Interviewer: The target is a bacterial DUF1540 domain-containing protein: MEMPVVNRCEATSCAYNRDGMCHATAITVGDASHAHCDTFFTASTRGGDQETVGRVGACKMSDCRHNVVLECQAPGIHIGYSQDEAECVTYAPA

The starting binder is an antibody Fv, numbered sequentially along each chain: VH: QVQLVQSGAEVKKPGASVKVSCKAFGYTFTKYDIHWVRQAPGQGLEWVGWIFPGLGSTNYAQKFQGRVTMTRDTSISTAYMELSRLRSDDTAVYYCARYDLETEAMDIWGQGTMVTVSS VL: DIQMTQSPSSVSASVGDRVTIACRASESVEKLLNWYQQRPGKAPQLLIYAASNLESGVPSRFSGSGSGTDFTLTINSLQPEDFATYYCQQAVGTSSTFGGGTKLEIK

Predicted starting complex, target first:
């Protein structure tokens, strides 16, 4: 089982974001009620590994059709950004 | 029925602009990207860019940066692509396509809009 | 930019033949590689997404395989309606690139 890539991230203020791509090694998606990127972090210091694209390590959104045993099975995901929230727009509640 | 319906053919002179529309039917317009892809006569497919109607965010191929603008009107489920400072080599069929964020693929295509740029 | 190279540029085959079309990426695209069919005068149609998954309604004679940089589309029993041009397309990151296309001529 391969972790899906974070294929797009619109949260340009995130320390891990470079040119719309996530460079954190892995992210966690979701909290109790929202499909947000739980790894989102605003900082002046560049984070992550420039040579790799981040992947989804875990997803708490158990009602998403892509979620199997708290792991995302989508081919890739997209993180959108609105009103200071970074959220998985690939999230698809069943 | 899920479909995309594009505006009609356009004939333009060099230096003009063209704005092509793409109206979505049968699905939640704000949940999918709209990609624009063009095809010059007898040639392959060339990606122009995308818009995500839910947030209005866009990304354009470097070749078109500065000449293309993609917009949408969510109240009528319609995406637009405007290409400015037209040249004869912009003559092509312009397609809009729904991009499924779940599969990462263009699963529904419009019928295409022929744009002819001639002096 | 990731360059996508298709081979062959054209192929002639008979009804019932097995045809294989190759697509190579200049750098890894993981499994984010799609295949489209374009019949003459028509818009493209999705055949295969994420390297190997058949789009709904696509006949089972089509299959896709590969990951990383090397991908193939296979048609196992060529039918007359398969006369078309086939394109691969990478979907990694915020941009996209199509291969140059492979024209399949029947007979």
């Amino acid at each position: 089982m391969e972790m899906p890539v974070v294929n797009r991230c619109e949260a340009t203020s995130c320390a891990y974001n470079r040119d719309g791509m996530c460079h954190a090694t892995a992210i966690t998606v979701g909290d109790a009620s929202h499909a947000h990127c739980d790894t989102f972090f605003t900082a002046s210091t560049r984070g992550g590994d420039q040579e790799t694209v981040g992947r989804v390590g875990a997803c708490k959104m158990s009602d998403c059709r892509h979620n199997v045993v708290l792991e995302c099975q989508a081919p890739g995901i997209h993180i959108g950004y609105s009103q200071d929230e970074a959220e998985c727009v690939t999230y698809a509640p069943a | 029925q899920v479909q995309l319906v594009q505006s009609g053919a356009e004939v333009k002179k060099p230096g003009a602009s063209v704005k092509v529309s793409c109206k979505a039917f049968g699905y939640t317009f704000t949940k999918y990207d709209i990609h624009w892809v063009r095809q010059a006569p007898g040639q392959g497919l060339e990606w122009v860019g995308w818009i995500f109607p839910g947030l209005g965010s866009t990304n354009y191929a470097q070749k078109f940066q500065g000449r293309v603008t993609m917009t949408r009107d969510t109240s009528i489920s319609t995406a637009y692509m405007e290409l400015s400072r037209l040249r004869s080599d912009d003559t092509a069929v312009y397609y809009c396509a729904r991009y499924d964020l779940e599969t990462e693929a263009m699963d529904i295509w419009g019928q295409g809009t022929m744009v002819t740029v001639s002096s | 930019d990731i360059q996508m190279t298709q081979s062959p540029s054209s192929v002639s085959a008979s009804v019932g033949d097995r045809v294989t079309i190759a697509c190579r990426a200049s750098e890894s695209v993981e499994k984010l590689l799609n295949w489209y069919q374009q019949r003459p005068g028509k818009a493209p149609q999705l055949l295969i997404y994420a390297a190997s998954n058949l789009e709904s309604g696509v006949p089972s004679r089509f299959s896709g395989s590969g990951s990383g940089t090397d991908f193939t589309l296979t048609i196992n029993s060529l039918q007359p309606e398969d006369f078309a041009t086939y394109y691969c397309q990478q979907a990694v990151g915020t941009s996209s690139t199509f291969g140059g296309g492979t024209k399949l001529e029947i007979k």

Where do they meet?

Designer: The structures and binding effects here are all computed, not measured. The site spans strands and loops. Heavy-chain D33 and W50 hold target R8, heavy-chain S57 reaches target E10, and CDR-H3 meets target R65, H66 and H78. The light chain covers target V5, R55 and P75, and both chains hydrogen-bond to target N7.

Interviewer: With heavy-chain E102S and light-chain L32H, would you call the result a stronger or weaker binder?

Designer: Weaker than the start, by prediction. The glutamate forms a salt bridge with target R65 and a hydrogen bond with H66, while the leucine rests on target P75. Serine probably cannot replace that charge and reach, but the variant has no reliable pose to show it.

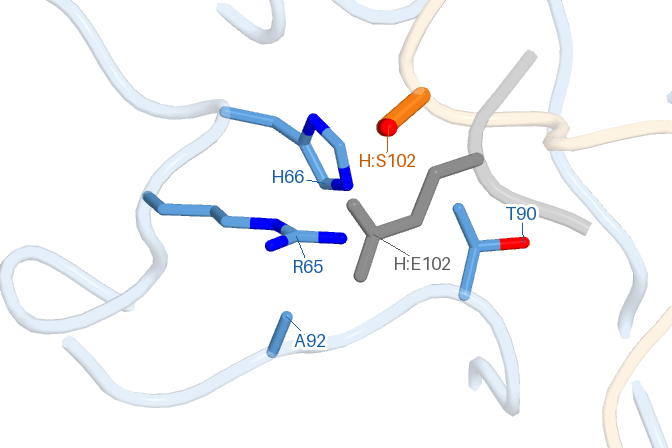
Heavy-chain E102S near target R65 and H66, with the old side chain gray, the new one orange and target residues blue. These views use one predicted model apiece and draw its polar contacts as dashes; some don't hold up in repeat predictions, and the text doesn't count them.

Interviewer: Might heavy-chain E104P with light-chain L32V make it a weaker binder?

Designer: Yes, weaker in the prediction, so the start remains the running best. Heavy-chain E104 hydrogen-bonds to target N7 and H78, which proline's side chain cannot do, and valine may fall short of target P75. The new contacts are uncertain.

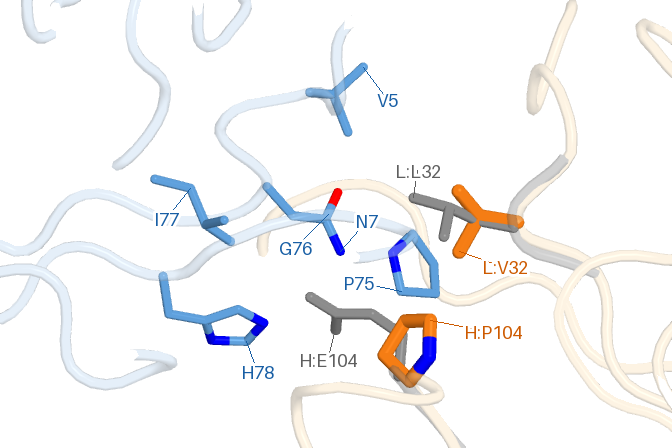
Heavy-chain E104P and light-chain L32V, overlaid on the earlier pose near target N7, P75 and H78.

Interviewer: Characterise the effect of light-chain V92F on binding.

Designer: Very favourable: predicted binding improves greatly, and this becomes the running best. In CDR-L3, valine only grazes target N7, whereas phenylalanine lies against target V5 and V53. The larger ring plausibly covers a hydrophobic patch that valine cannot reach. A like-charge approach between light-chain E30 and target E2 also disappears.

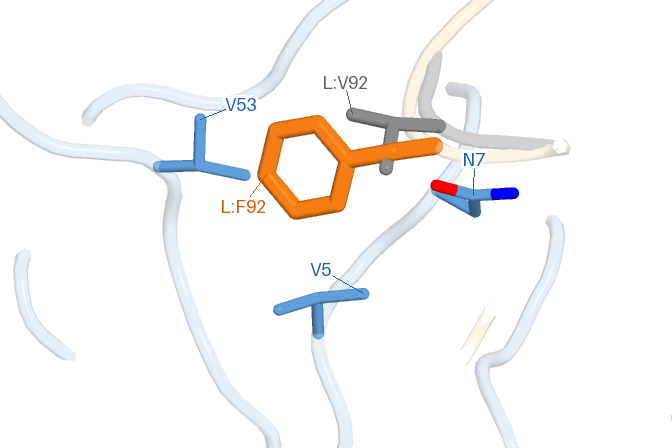
Light-chain V92F with target V5, N7 and V53.

Interviewer: If heavy-chain L55M and light-chain L32T were the only differences from the running best, would binding remain the same?

Designer: No, it is predicted to fall sharply. In the running best, these leucines touch target E10 and P75 respectively. A small, polar threonine may suit the proline ring poorly, but the variant cannot be placed reliably, and either substitution could be responsible.

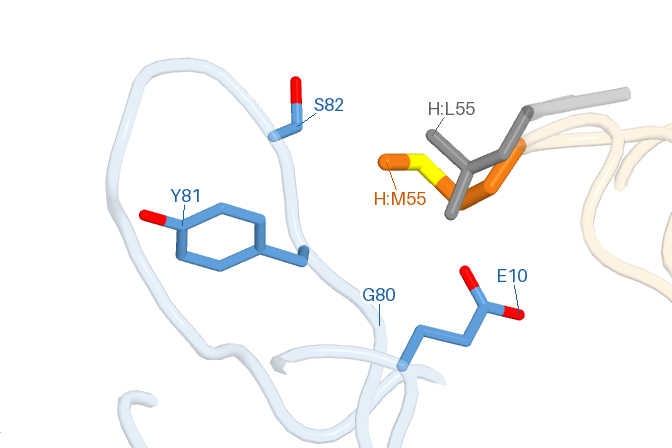
Heavy-chain L55M beside target E10, G80 and Y81.

Interviewer: Would heavy-chain L55H with light-chain G93N give a stronger or weaker binder?

Designer: Much weaker, as modelled, with no dependable pose. The leucine that meets target E10 is replaced, as is the CDR-L3 glycine whose backbone hydrogen-bonds to target N7. Adding a side chain there might crowd the interface or reshape the loop.

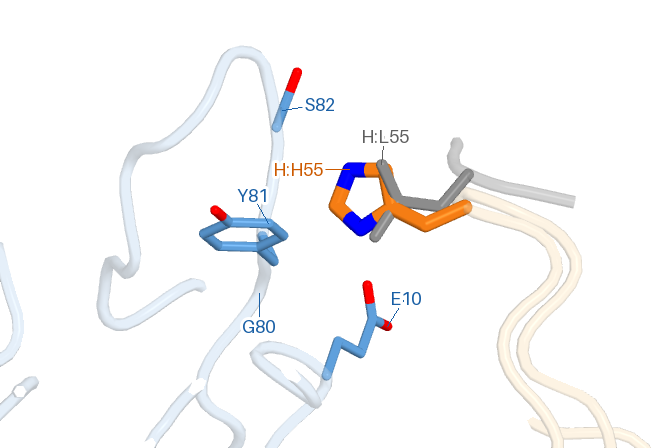
Heavy-chain L55H beside target E10, Y81 and S82.

Interviewer: Could you tell me whether heavy-chain L101F/E104N weakens binding?

Designer: Predicted binding is stronger, in fact, and both CDR-H3 substitutions carry forward. Phenylalanine keeps leucine's contact with target H78, adds V89 and gains a backbone hydrogen bond to T90. Asparagine preserves the hydrogen bonds to target N7 and H78 and adds one to the backbone of G76. Heavy-chain F52 also settles against target E10. Broader packing could help, as could an amide that both donates and accepts hydrogen bonds, but their shares cannot be separated.

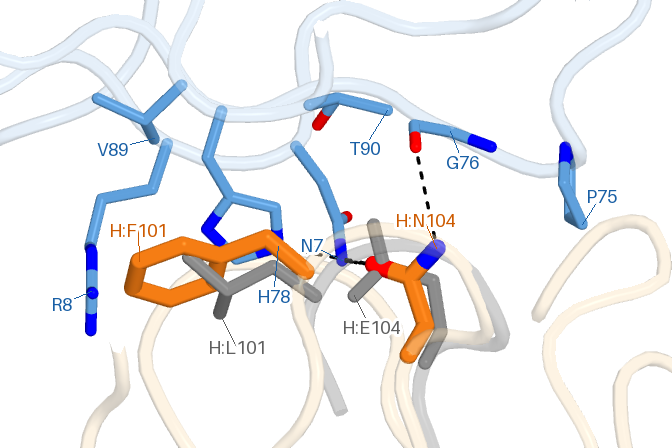
Heavy-chain L101F/E104N among target N7, G76, H78, V89 and T90.

Interviewer: How would you characterise light-chain G93Y?

Designer: Very unfavourable: computed binding suffers badly, and no trustworthy pose emerges. Here the glycine that bonds to target N7 changes alone. Since the asparagine variant also fares badly, I infer that this position has little room or needs glycine's backbone flexibility.

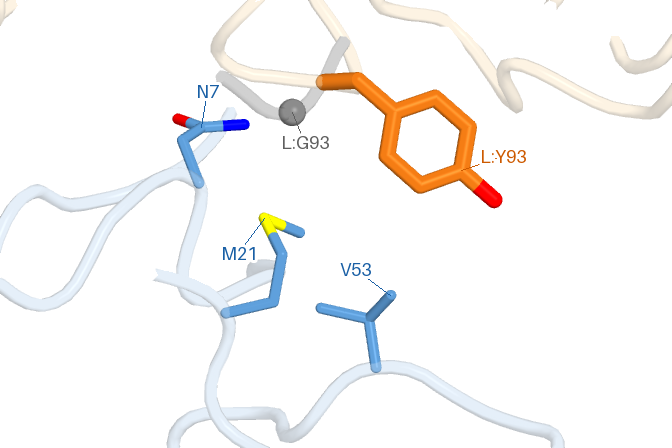
Light-chain G93Y with target N7, M21 and V53.

Interviewer: With heavy-chain F101W as the only difference, would binding stay the same?

Designer: No, it is expected to decrease. Tryptophan still contacts target H78 and V89, but the backbone hydrogen bond to T90 is gone. The bulkier ring may push the loop out of position.

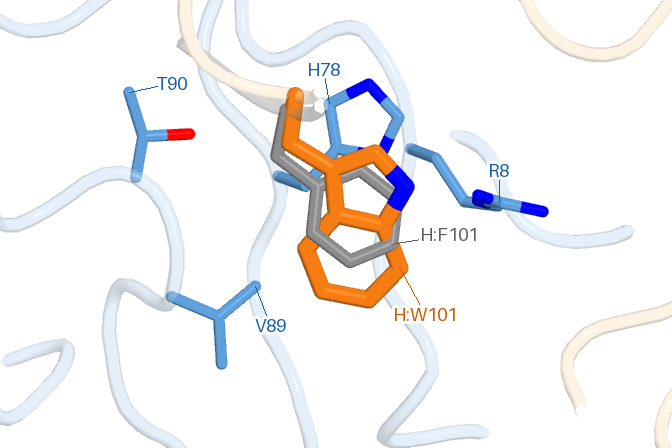
Heavy-chain F101W beside target H78, V89 and T90.

Interviewer: If heavy-chain S57M were made, would you call the result stronger or weaker?

Designer: Far weaker, by prediction. This CDR-H2 serine hydrogen-bonds to target E10, whereas methionine merely leans on it. That probably leaves a carboxylate beside a nonpolar group without its partner. A new contact between heavy-chain F101 and target R8 does not compensate.

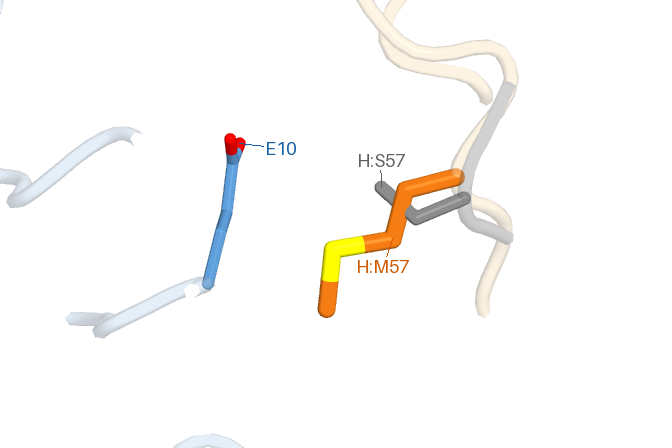
Heavy-chain S57M next to target E10.

Interviewer: I wonder whether heavy-chain F101S makes it a weaker binder.

Designer: Yes, it is modelled as weaker. Serine hydrogen-bonds to target T90 but gives up the ring's packing against H78 and V89. Elsewhere, heavy-chain F52 gains contact with target H78, and light-chain E30 leaves target V5. Taken with tryptophan, this suggests the position needs both packing and the hydrogen bond.

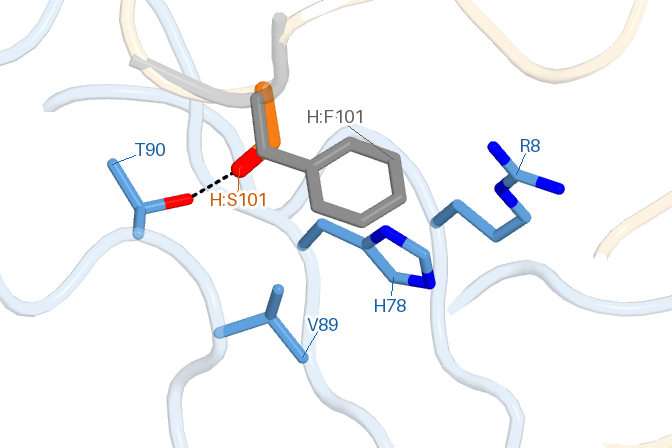
Heavy-chain F101S beside target H78, V89 and T90.

Interviewer: Characterise the effect of heavy-chain Y99L/F101L.

Designer: Unfavourable: predicted binding suffers. Heavy-chain Y99 lies against target H78, while its replacement finds no lasting contact. Heavy-chain L101 retains target H78 and the bond to T90 but misses V89, and heavy-chain F52 loses target E10. Aromatic rings seem to cover this surface better, though neither substitution is isolated.

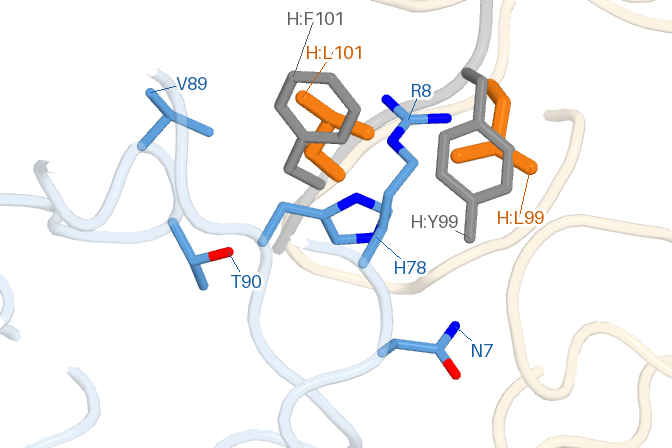
Heavy-chain Y99L/F101L near target H78, V89 and T90.

Interviewer: Would binding be unchanged with heavy-chain Y99G/N104Q and light-chain E30S?

Designer: No, it drops steeply in the prediction. Glycine removes the ring beside target H78, glutamine lengthens the side chain bonded to target N7, G76 and H78, and serine replaces a glutamate that touches target V5 and pairs with R55. Without a credible pose, I cannot apportion the loss.

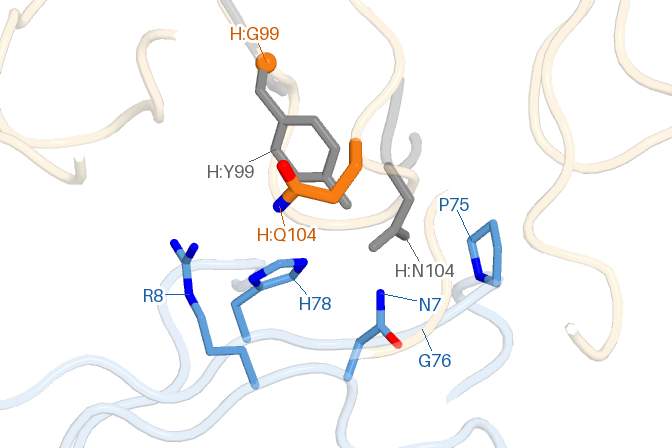
Heavy-chain Y99G/N104Q, overlaid on the earlier pose near target N7, G76 and H78.

Interviewer: Would heavy-chain F52W/G54R with light-chain E30F be stronger or weaker?

Designer: Stronger, as computed, and it becomes the running best. In CDR-H2, tryptophan keeps the contact with target E10 and extends to G80 and V89. Arginine forms a salt bridge with target E87, where glycine has no stable contact. In CDR-L1, phenylalanine trades the salt bridge to target R55 for packing across V5, V53 and R55, while light-chain F92 shifts from target V5 to M21. Wider aromatic coverage and the new charge pair are both plausible contributors.

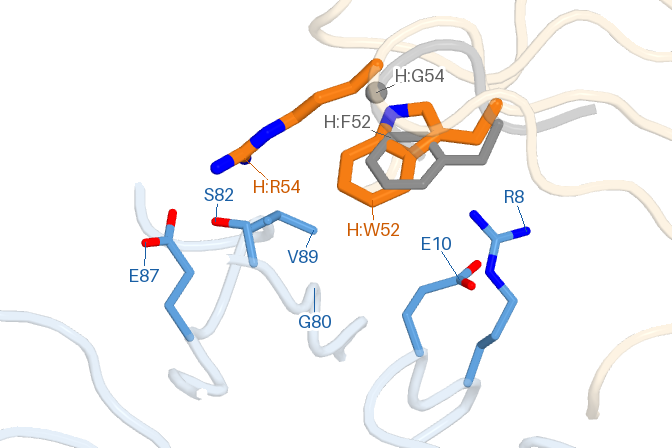
Heavy-chain F52W/G54R with target E10, G80, E87 and V89.

Interviewer: Might heavy-chain L55I weaken binding?

Designer: It is predicted to be roughly equivalent, so the running best keeps leucine. Both isomers sit against target E10, which suggests this contact tolerates a change in branching.

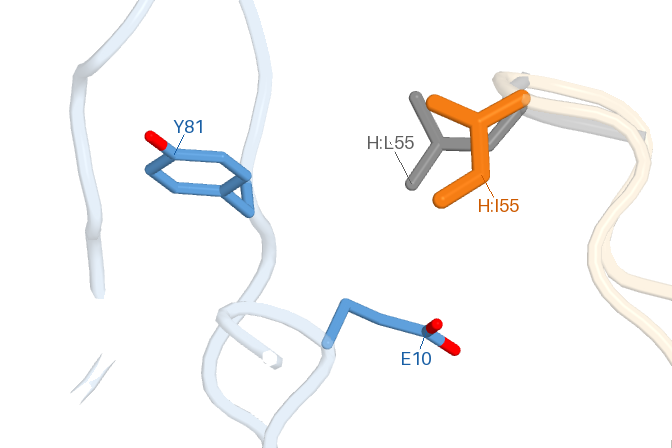
Heavy-chain L55I beside target E10 and Y81.

Interviewer: What is the effect of heavy-chain R54F/L55V with light-chain L32H?

Designer: Strongly unfavourable for predicted binding. Phenylalanine cannot form arginine's salt bridge to target E87, and the leucines against target E10 and P75 become a smaller valine and a more polar histidine. Any of these could matter, as the bound arrangement is unresolved.

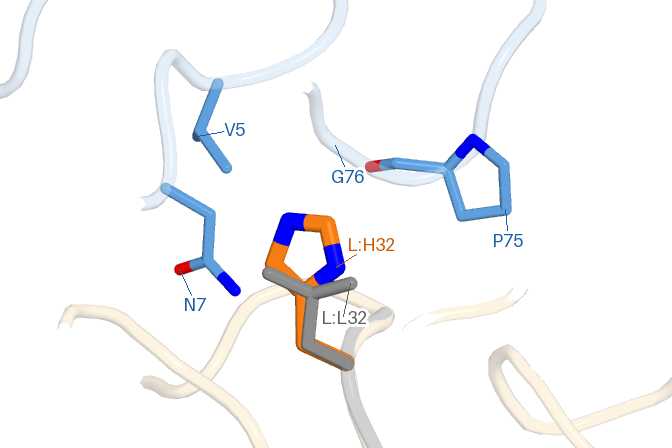
Light-chain L32H, overlaid on the earlier pose near target N7 and P75.

Interviewer: If heavy-chain W50G/N104H and light-chain A91T were the only differences, would binding remain the same?

Designer: Yes, about the same by prediction, and the running best stands. Glycine loses tryptophan's contact with target R8. Histidine keeps the hydrogen bonds to target N7 and G76, drops the one to H78, and nestles against N7, G76 and I77. Threonine retains alanine's backbone bond to target N7, which light-chain L32 now touches too. Heavy-chain R54 and Y99 lose target E87 and H78 respectively. The gains may offset the losses, but the contacts do not clearly explain the tie.

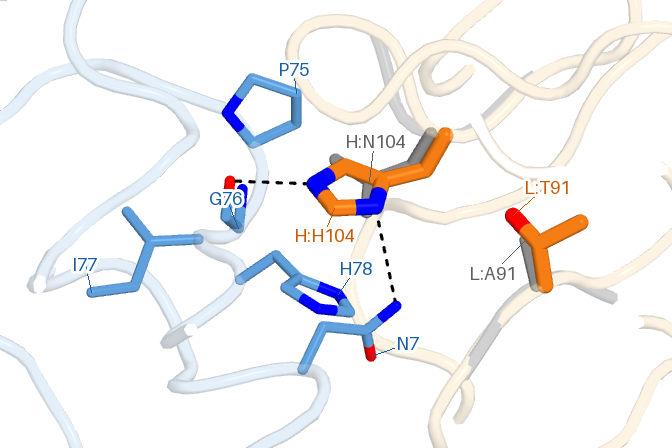
Heavy-chain N104H and light-chain A91T around target N7, G76, I77 and H78.

Interviewer: Would you call light-chain F30V/L32V stronger or weaker?

Designer: Much weaker, in the prediction. Both CDR-L1 side chains remain hydrophobic but shrink, so they may no longer reach target V5, V53 and R55 on one side and P75 on the other. There is no firm pose to confirm that.

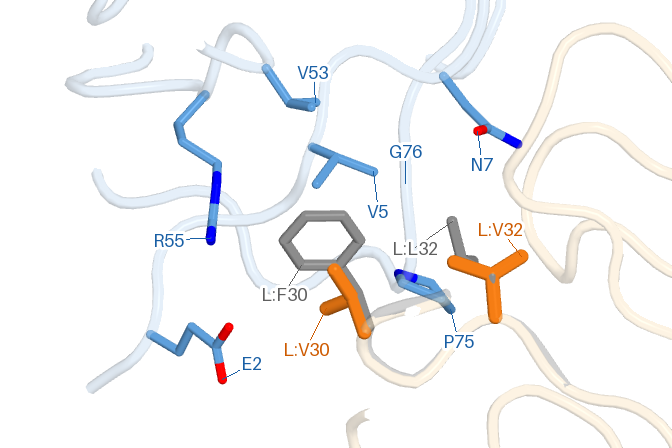
Light-chain F30V/L32V, overlaid on the earlier pose near target V5, V53, R55 and P75.

Interviewer: Which design is best overall?

Designer: The one carrying heavy-chain F52W/G54R/L101F/E104N and light-chain E30F/V92F, predicted to bind far better than the start: VH: QVQLVQSGAEVKKPGASVKVSCKAFGYTFTKYDIHWVRQAPGQGLEWVGWIWPRLGSTNYAQKFQGRVTMTRDTSISTAYMELSRLRSDDTAVYYCARYDFETNAMDIWGQGTMVTVSS VL: DIQMTQSPSSVSASVGDRVTIACRASESVFKLLNWYQQRPGKAPQLLIYAASNLESGVPSRFSGSGSGTDFTLTINSLQPEDFATYYCQQAFGTSSTFGGGTKLEIK

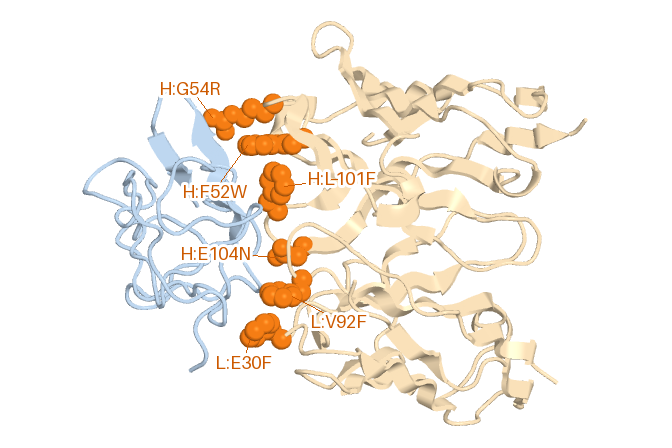
The whole final complex, with the target pale blue, the binder pale orange and side chains that differ from the start as orange spheres.

Interviewer: What does this target want from a binder?

Designer: The predictions favour aromatic rings of suitable size on its hydrophobic patches. Light-chain F92 is the clearest case, and together with light-chain F30 it covers target V5, M21 and V53. At heavy-chain 101, phenylalanine suits target H78 and V89 better than tryptophan or serine, with heavy-chain Y99 and W52 sharing that surface.

They also favour matched partners for polar groups: a small hydrogen-bond donor at heavy-chain 57 for target E10, and asparagine, or perhaps histidine, at heavy-chain 104 for target N7 and G76. Heavy-chain D33, E102 and R54 supply opposite charges for target R8, R65 and E87, though no variant isolates those pairs.

The predictions argue against replacing light-chain G93 or trading the heavy-chain S57 hydroxyl for a long nonpolar side chain. I would also keep light-chain L32 against target P75, since every variant that changes it is predicted to bind worse, although each carries other substitutions too.